Nanobody replacements against a Planococcaceae helix-turn-helix protein

The nanobody covered a surface of this Planococcaceae helix-turn-helix protein made up of helices, short strands and their connecting loops, where aromatic side chains lay among arginines, lysines and a glutamate. All structures and outcomes here came from computation, so they are plausible predictions that no measurement has confirmed.

Target sequence: MINLQLDENLLEQIYKEKVDDYLKSVEKESMFMTFNDLVKYLNMSNVSIREYILWRNDFPKIRLGRKFLFPRKEVANFMEKYLEEVRAVGGDIHAMKRHKNGH

Starting nanobody sequence: EVQLQESGGGLVQAGGSLRLSCAASGSTDSIAMMGWYRQAPGKQREVVAVIFDSGSTNYVDSVKGRFTISRDNAKNTVYLQMNSLKPEDTAVYYCNVVYESDDLYDEWGKGTLVTVSS

Residues are numbered sequentially along each chain, without an antibody numbering scheme. At the start, the binder's CDR2 lay against the target's helical R50, E51 and W55, while CDR3 reached F35, N36, N46 and R50 and the strand region around R63, R66 and F68. Each design was made from the running best and compared with it.

The first design, D103H in CDR3, left the prediction about level and was not kept. The aspartate had packed on the target's F35 and hydrogen-bonded to its backbone, whereas histidine leaned on the target's K67. A new backbone pairing between the binder's L104 and the target's F68 may have helped offset the lost contacts.

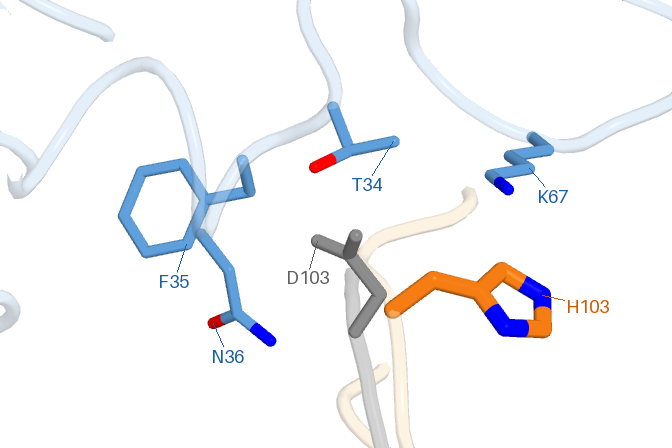
D103H beside the target's T34, F35, N36 and K67, with the old side chain gray, the new one orange and target residues blue. Dashes in these pictures mark polar contacts in a single prediction; the text counts only contacts that most of the models share.

Next door, D102N made no appreciable difference and was set aside. Both residues bonded to the target's N36 through their backbone, which probably explains why the side-chain charge mattered so little.

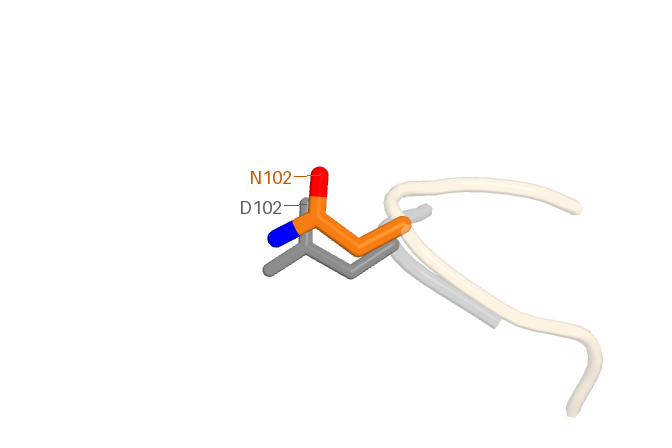
D102N, with no target residue near enough to be drawn.

D53N/D103S brought a predicted loss. In CDR2, the neutral asparagine gave up a salt bridge to the target's R50 and found no stable partner. In CDR3, serine let go of the target's F35 and only grazed K67. Either replacement could have been responsible, and the starting design remained the running best.

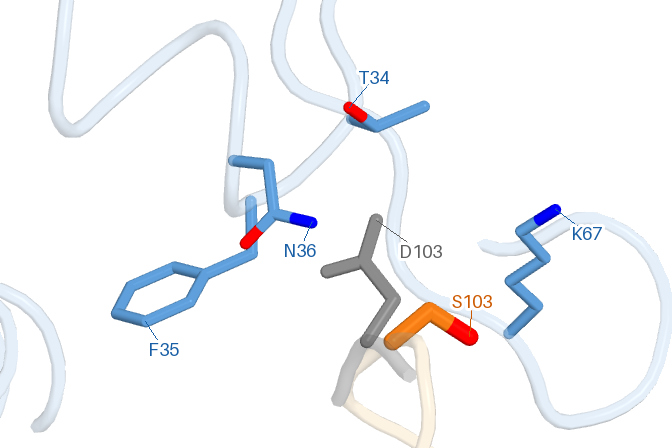
D103S with the target's T34, F35, N36 and K67.

D106T in CDR3 gave a predicted gain and became the running best. Threonine surrendered the aspartate's salt bridge to the target's R63 but packed against that residue, while preserving the packing on F68 and the backbone pairing with R66. Its branched side chain favors extended backbones and carries a methyl group, so it may have suited this strand region better than a charge did.

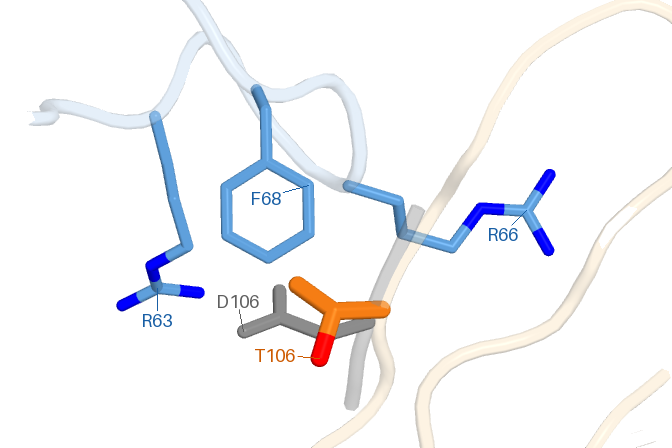
D106T with the target's R63, R66 and F68.

With S30R in CDR1, the prediction was essentially unchanged, and the replacement was dropped. Serine had made no lasting contact, and arginine merely brought a positive charge near the target's R50. Any repulsion appeared to be tolerated.

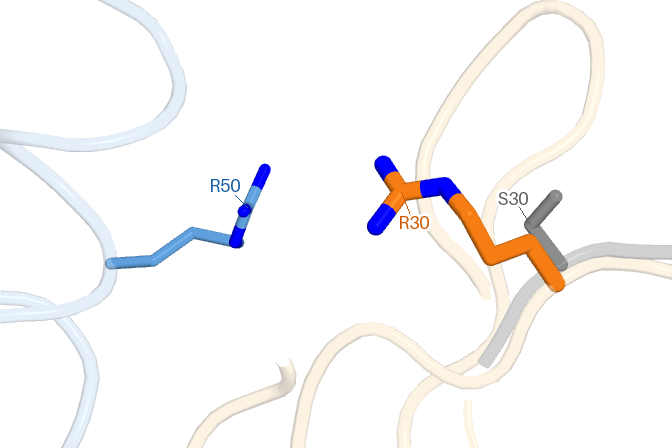
S30R with the target's R50.

M33L, also in CDR1, produced a predicted loss. Methionine had brushed the target's W55, and leucine brushed R50 and L54 instead. Such faint contacts did not explain the result, though the branched side chain may have fitted the space less well.

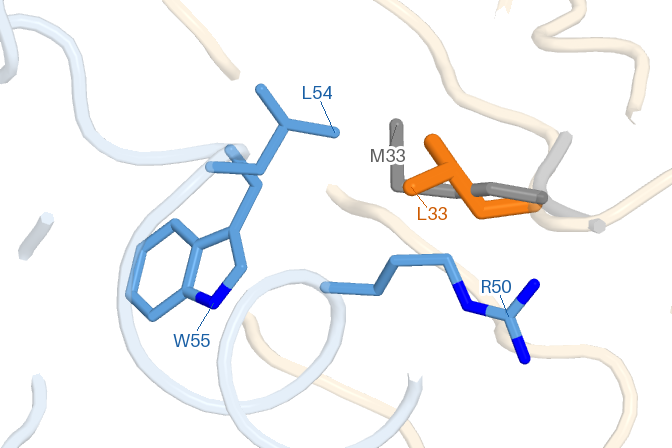
M33L with the target's R50, L54 and W55.

A predicted loss also followed S54T/S56E in CDR2. Threonine preserved the hydrogen bond to the target's E51, but glutamate lost the serine's bond to K97 and made only glancing contact with the target's E51, K97 and N101. Placing an acid near E51 may have been unfavorable, although the two replacements were not tested separately.

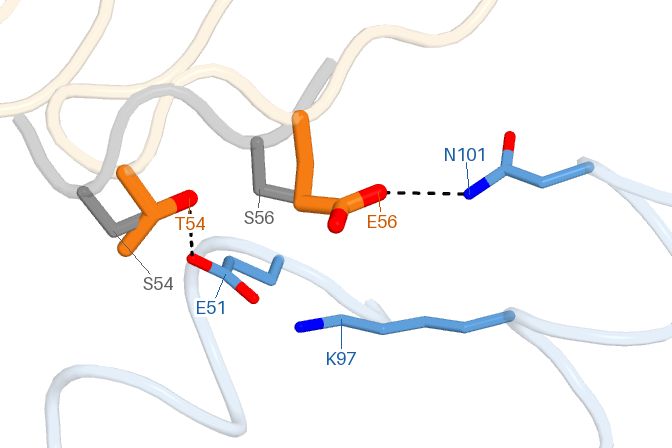
S54T/S56E with the target's E51, K97 and N101.

S56L/N58R yielded a predicted gain and was carried forward alongside D106T. Leucine traded the hydrogen bond to the target's K97 for packing on E51. Arginine kept the asparagine's contacts with W55 and the E51 backbone, and also reached K97, packing on it and bonding to its backbone. A long side chain with hydrogen-bond donors at its tip seemed well suited to spanning these sites, but the gain belonged to the pair.

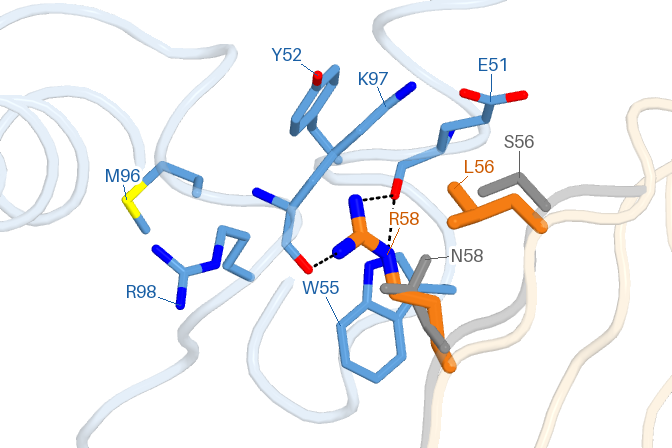
S56L/N58R with the target's E51, Y52, W55, M96, K97 and R98.

R58I then came out as a predicted loss. Isoleucine packed on the target's W55 and R98, but its side chain could not bond to the backbone of E51 or K97. This suggested that position 58 benefited from hydrogen bonding as well as nonpolar contact, and arginine stayed.

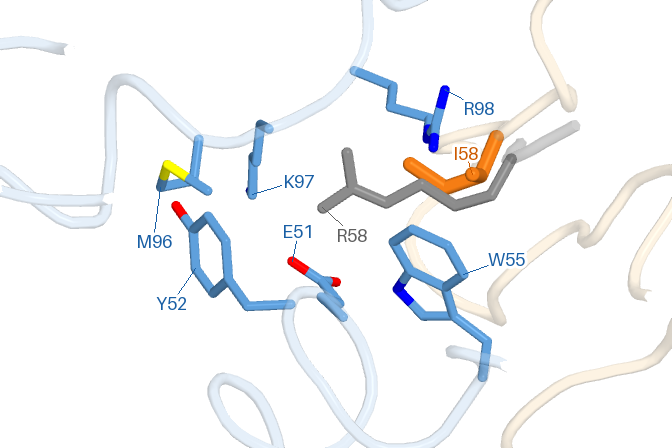
R58I with the target's E51, Y52, W55, M96, K97 and R98.

Made on its own, D103S was a predicted loss. In the running best, the aspartate bonded to the target's T34 and the N36 backbone and packed on F35 and N36, while serine retained only a light touch on F35. Since histidine had been tolerated earlier, the trouble may have been serine's short reach more than its lack of charge.

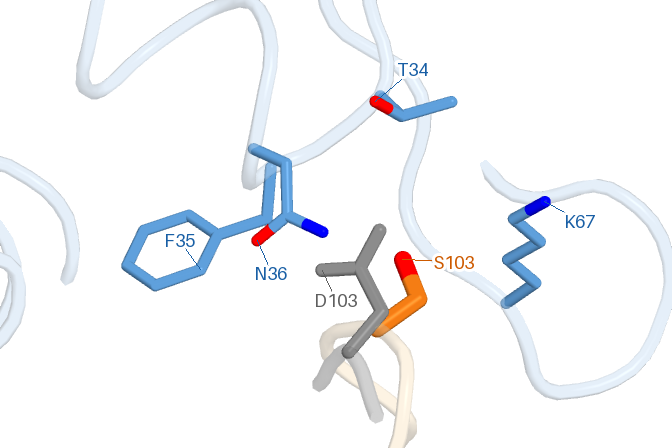
D103S with the target's T34, F35, N36 and K67.

E107Q in CDR3 registered neither a gain nor a loss and was not adopted. Glutamate had packed on the target's R66 and formed a salt bridge with it, and glutamine did neither. The binder's T106 shifted its packing from R63 to R66, perhaps compensating in part.

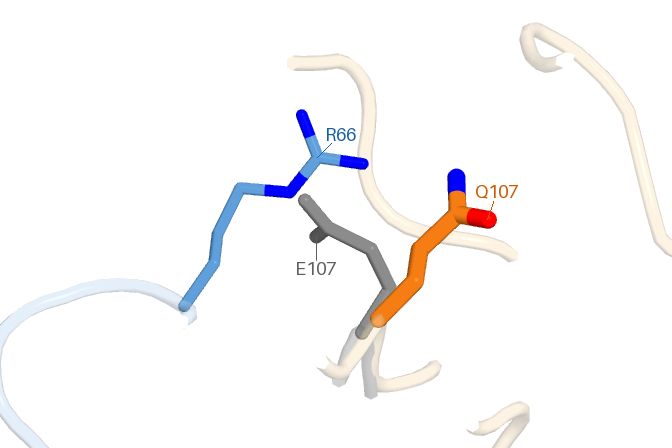
E107Q with the target's R66.

F52S in CDR2 led to a predicted loss. The phenylalanine ring had rested on the target's R50, E51 and W55, whereas serine reached only E51, with packing and a hydrogen bond. That bond apparently could not replace a broad aromatic surface. The binder's neighboring D53 also lost its salt bridge to the target's R50.

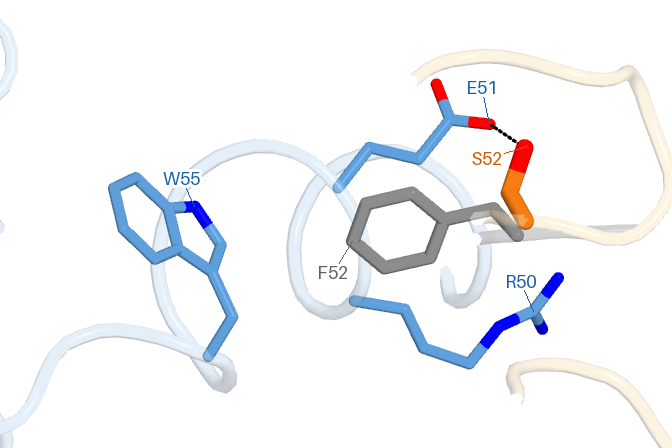
F52S with the target's R50, E51 and W55.

The prediction held roughly steady for V50A in CDR2, so valine was retained. Alanine no longer reached the target's W55, and the binder's D53 again lost its salt bridge, while CDR3 gained contacts with the target's K67 and F68. Valine's share of the W55 packing seemed dispensable.

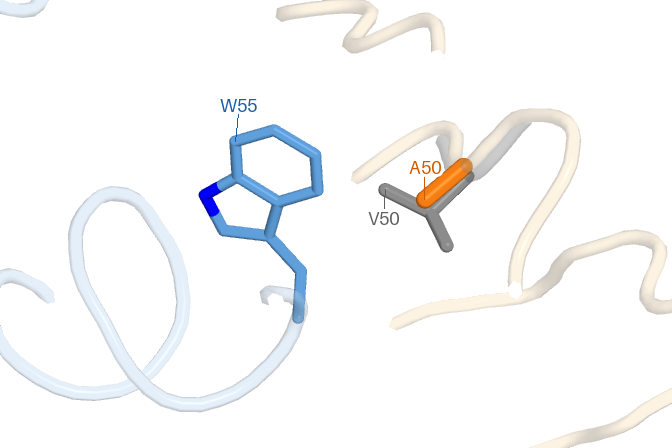
V50A with the target's W55.

L56D/E100F resulted in a predicted loss. Aspartate formed a salt bridge with the target's K97, but set a negative charge beside E51, where leucine had packed. In CDR3, phenylalanine exchanged a hydrogen bond to the target's N46 and a salt bridge to R50 for packing on both. The blame could not be divided, although this was another unsuccessful pair with an acid at position 56.

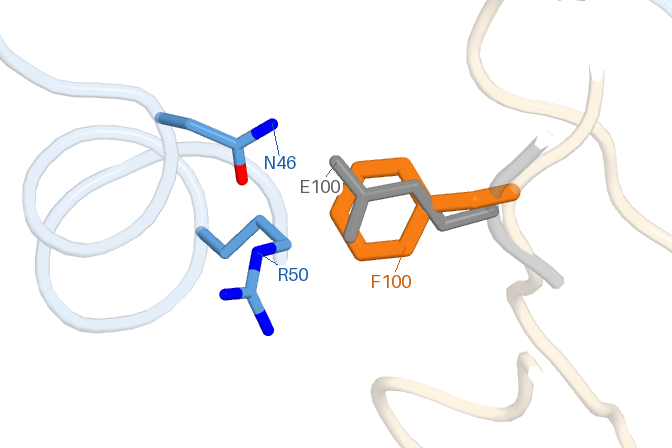
E100F with the target's N46 and R50.

Y105K in CDR3 caused a large predicted loss. Tyrosine had packed on the target's R66, which lysine scarcely reached. Swapping a ring that can lie against arginine for a like charge probably unsettled the loop. Consistent with that, the binder's V98 lost contact with the target's F68, and its E100 lost the bond to the target's N46.

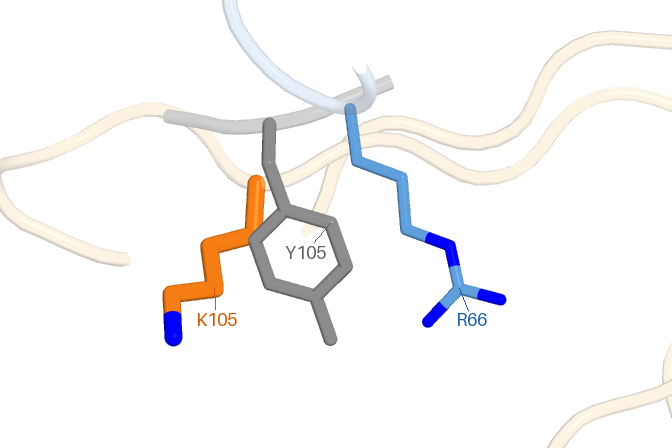
Y105K with the target's R66.

For L104P/T106L, the predicted loss was also large. Leucine at 104 had packed among the target's F35, R50 and F68, and proline left only a backbone bond to K67. The new leucine at 106 kept the backbone pairing with R66 and packed on R63, R66 and F68. Proline, which restricts the backbone and lacks an amide hydrogen, was therefore the likelier cause, though it was never tried alone.

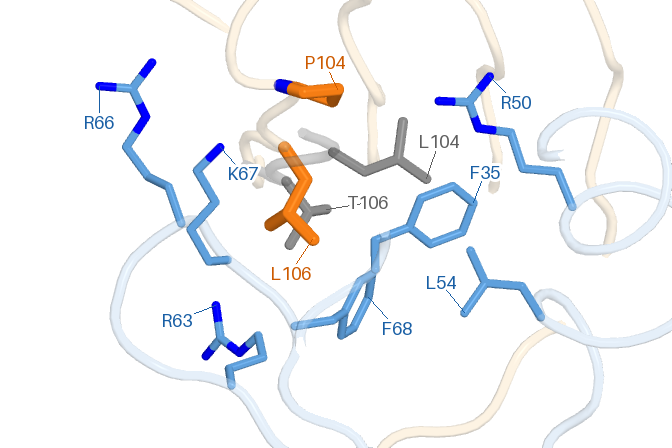
L104P/T106L with the target's F35, R50, L54, R63, R66, K67 and F68.

M33Q delivered a predicted gain and joined the running best. Where methionine had only skimmed the target's W55, glutamine hydrogen-bonded to R50, as did the backbone of the binder's A32. The binder's E100 gave up its salt bridge to that arginine. Together with the leucine result, this suggested that position 33 was better served by a flexible hydrogen-bond acceptor than by a nonpolar side chain.

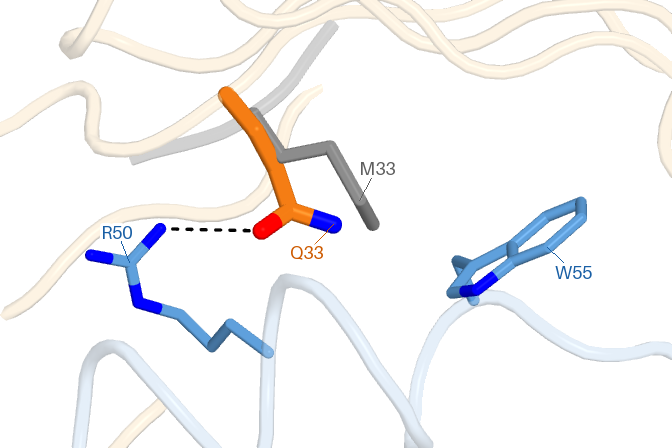
M33Q with the target's R50 and W55.

Repeated on this new background, E107Q was a predicted loss. Glutamine again abandoned the target's R66, although the binder's Y105 gained a hydrogen bond there. This time the binder's A32 and D53 also lost their hold on the target's R50. The cost of removing the charge thus seemed to depend on the rest of the interface.

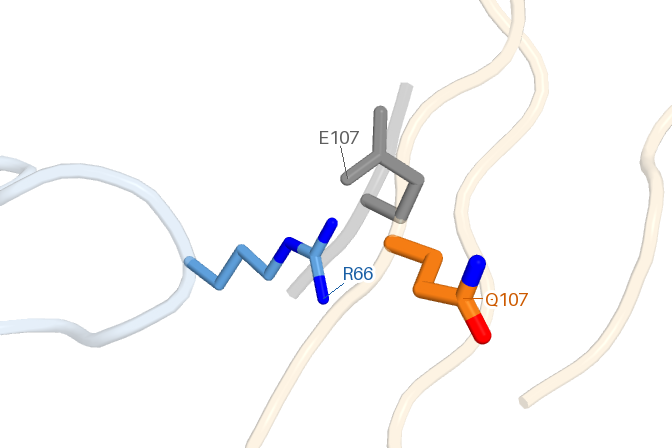
E107Q with the target's R66.

F52N/Y99Q showed a large predicted loss. Asparagine bonded to the target's E51 but lost the ring's packing, and the binder's A32, Q33 and D53 all lost bonds to the target's R50. In CDR3, Y99 had only grazed the target's R66, and glutamine made no stable contact. The pattern echoed F52S, although Y99Q may have contributed.

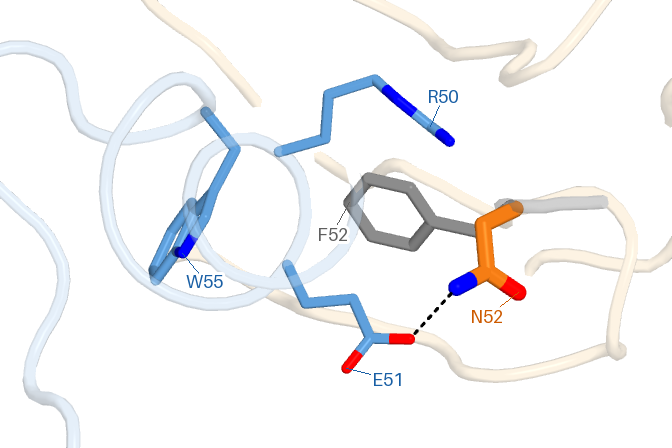
F52N with the target's R50, E51 and W55.

The best design overall was M33Q/S56L/N58R/D106T. It represented a large predicted gain over the start, and its interface was modelled with confidence.

Final nanobody sequence: EVQLQESGGGLVQAGGSLRLSCAASGSTDSIAQMGWYRQAPGKQREVVAVIFDSGLTRYVDSVKGRFTISRDNAKNTVYLQMNSLKPEDTAVYYCNVVYESDDLYTEWGKGTLVTVSS

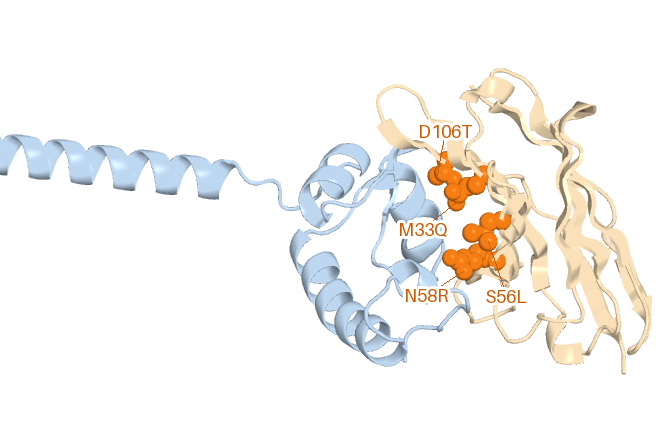
The whole final complex, with the target pale blue, the binder pale orange and side chains that differ from the start shown as orange spheres.

On the target's R50, E51 and W55 patch, the predictions favored an aromatic ring at binder position 52, a hydrogen-bond acceptor such as glutamine at 33, and leucine at 56 paired with a long donor such as arginine at 58. Along the target's R63, R66 and F68, they favored threonine at binder position 106 with its backbone pairing intact, tyrosine at 105 and, depending on background, glutamate at 107. Leucine at 104 linked the two regions, and aspartate at 103 covered the target's T34 to N36. Binder positions 30, 50 and 102 tolerated the replacements tried.

The predictions argued against small polar residues at binder position 52, leucine at 33, isoleucine at 58, serine at 103 and lysine at 105. Less certainly, because they came in pairs, proline at 104 and acids at 56 were also disfavored. Despite the many positive charges on this surface, a salt bridge was no guarantee of a predicted gain, and the favored designs combined close packing with well-placed hydrogen bonds.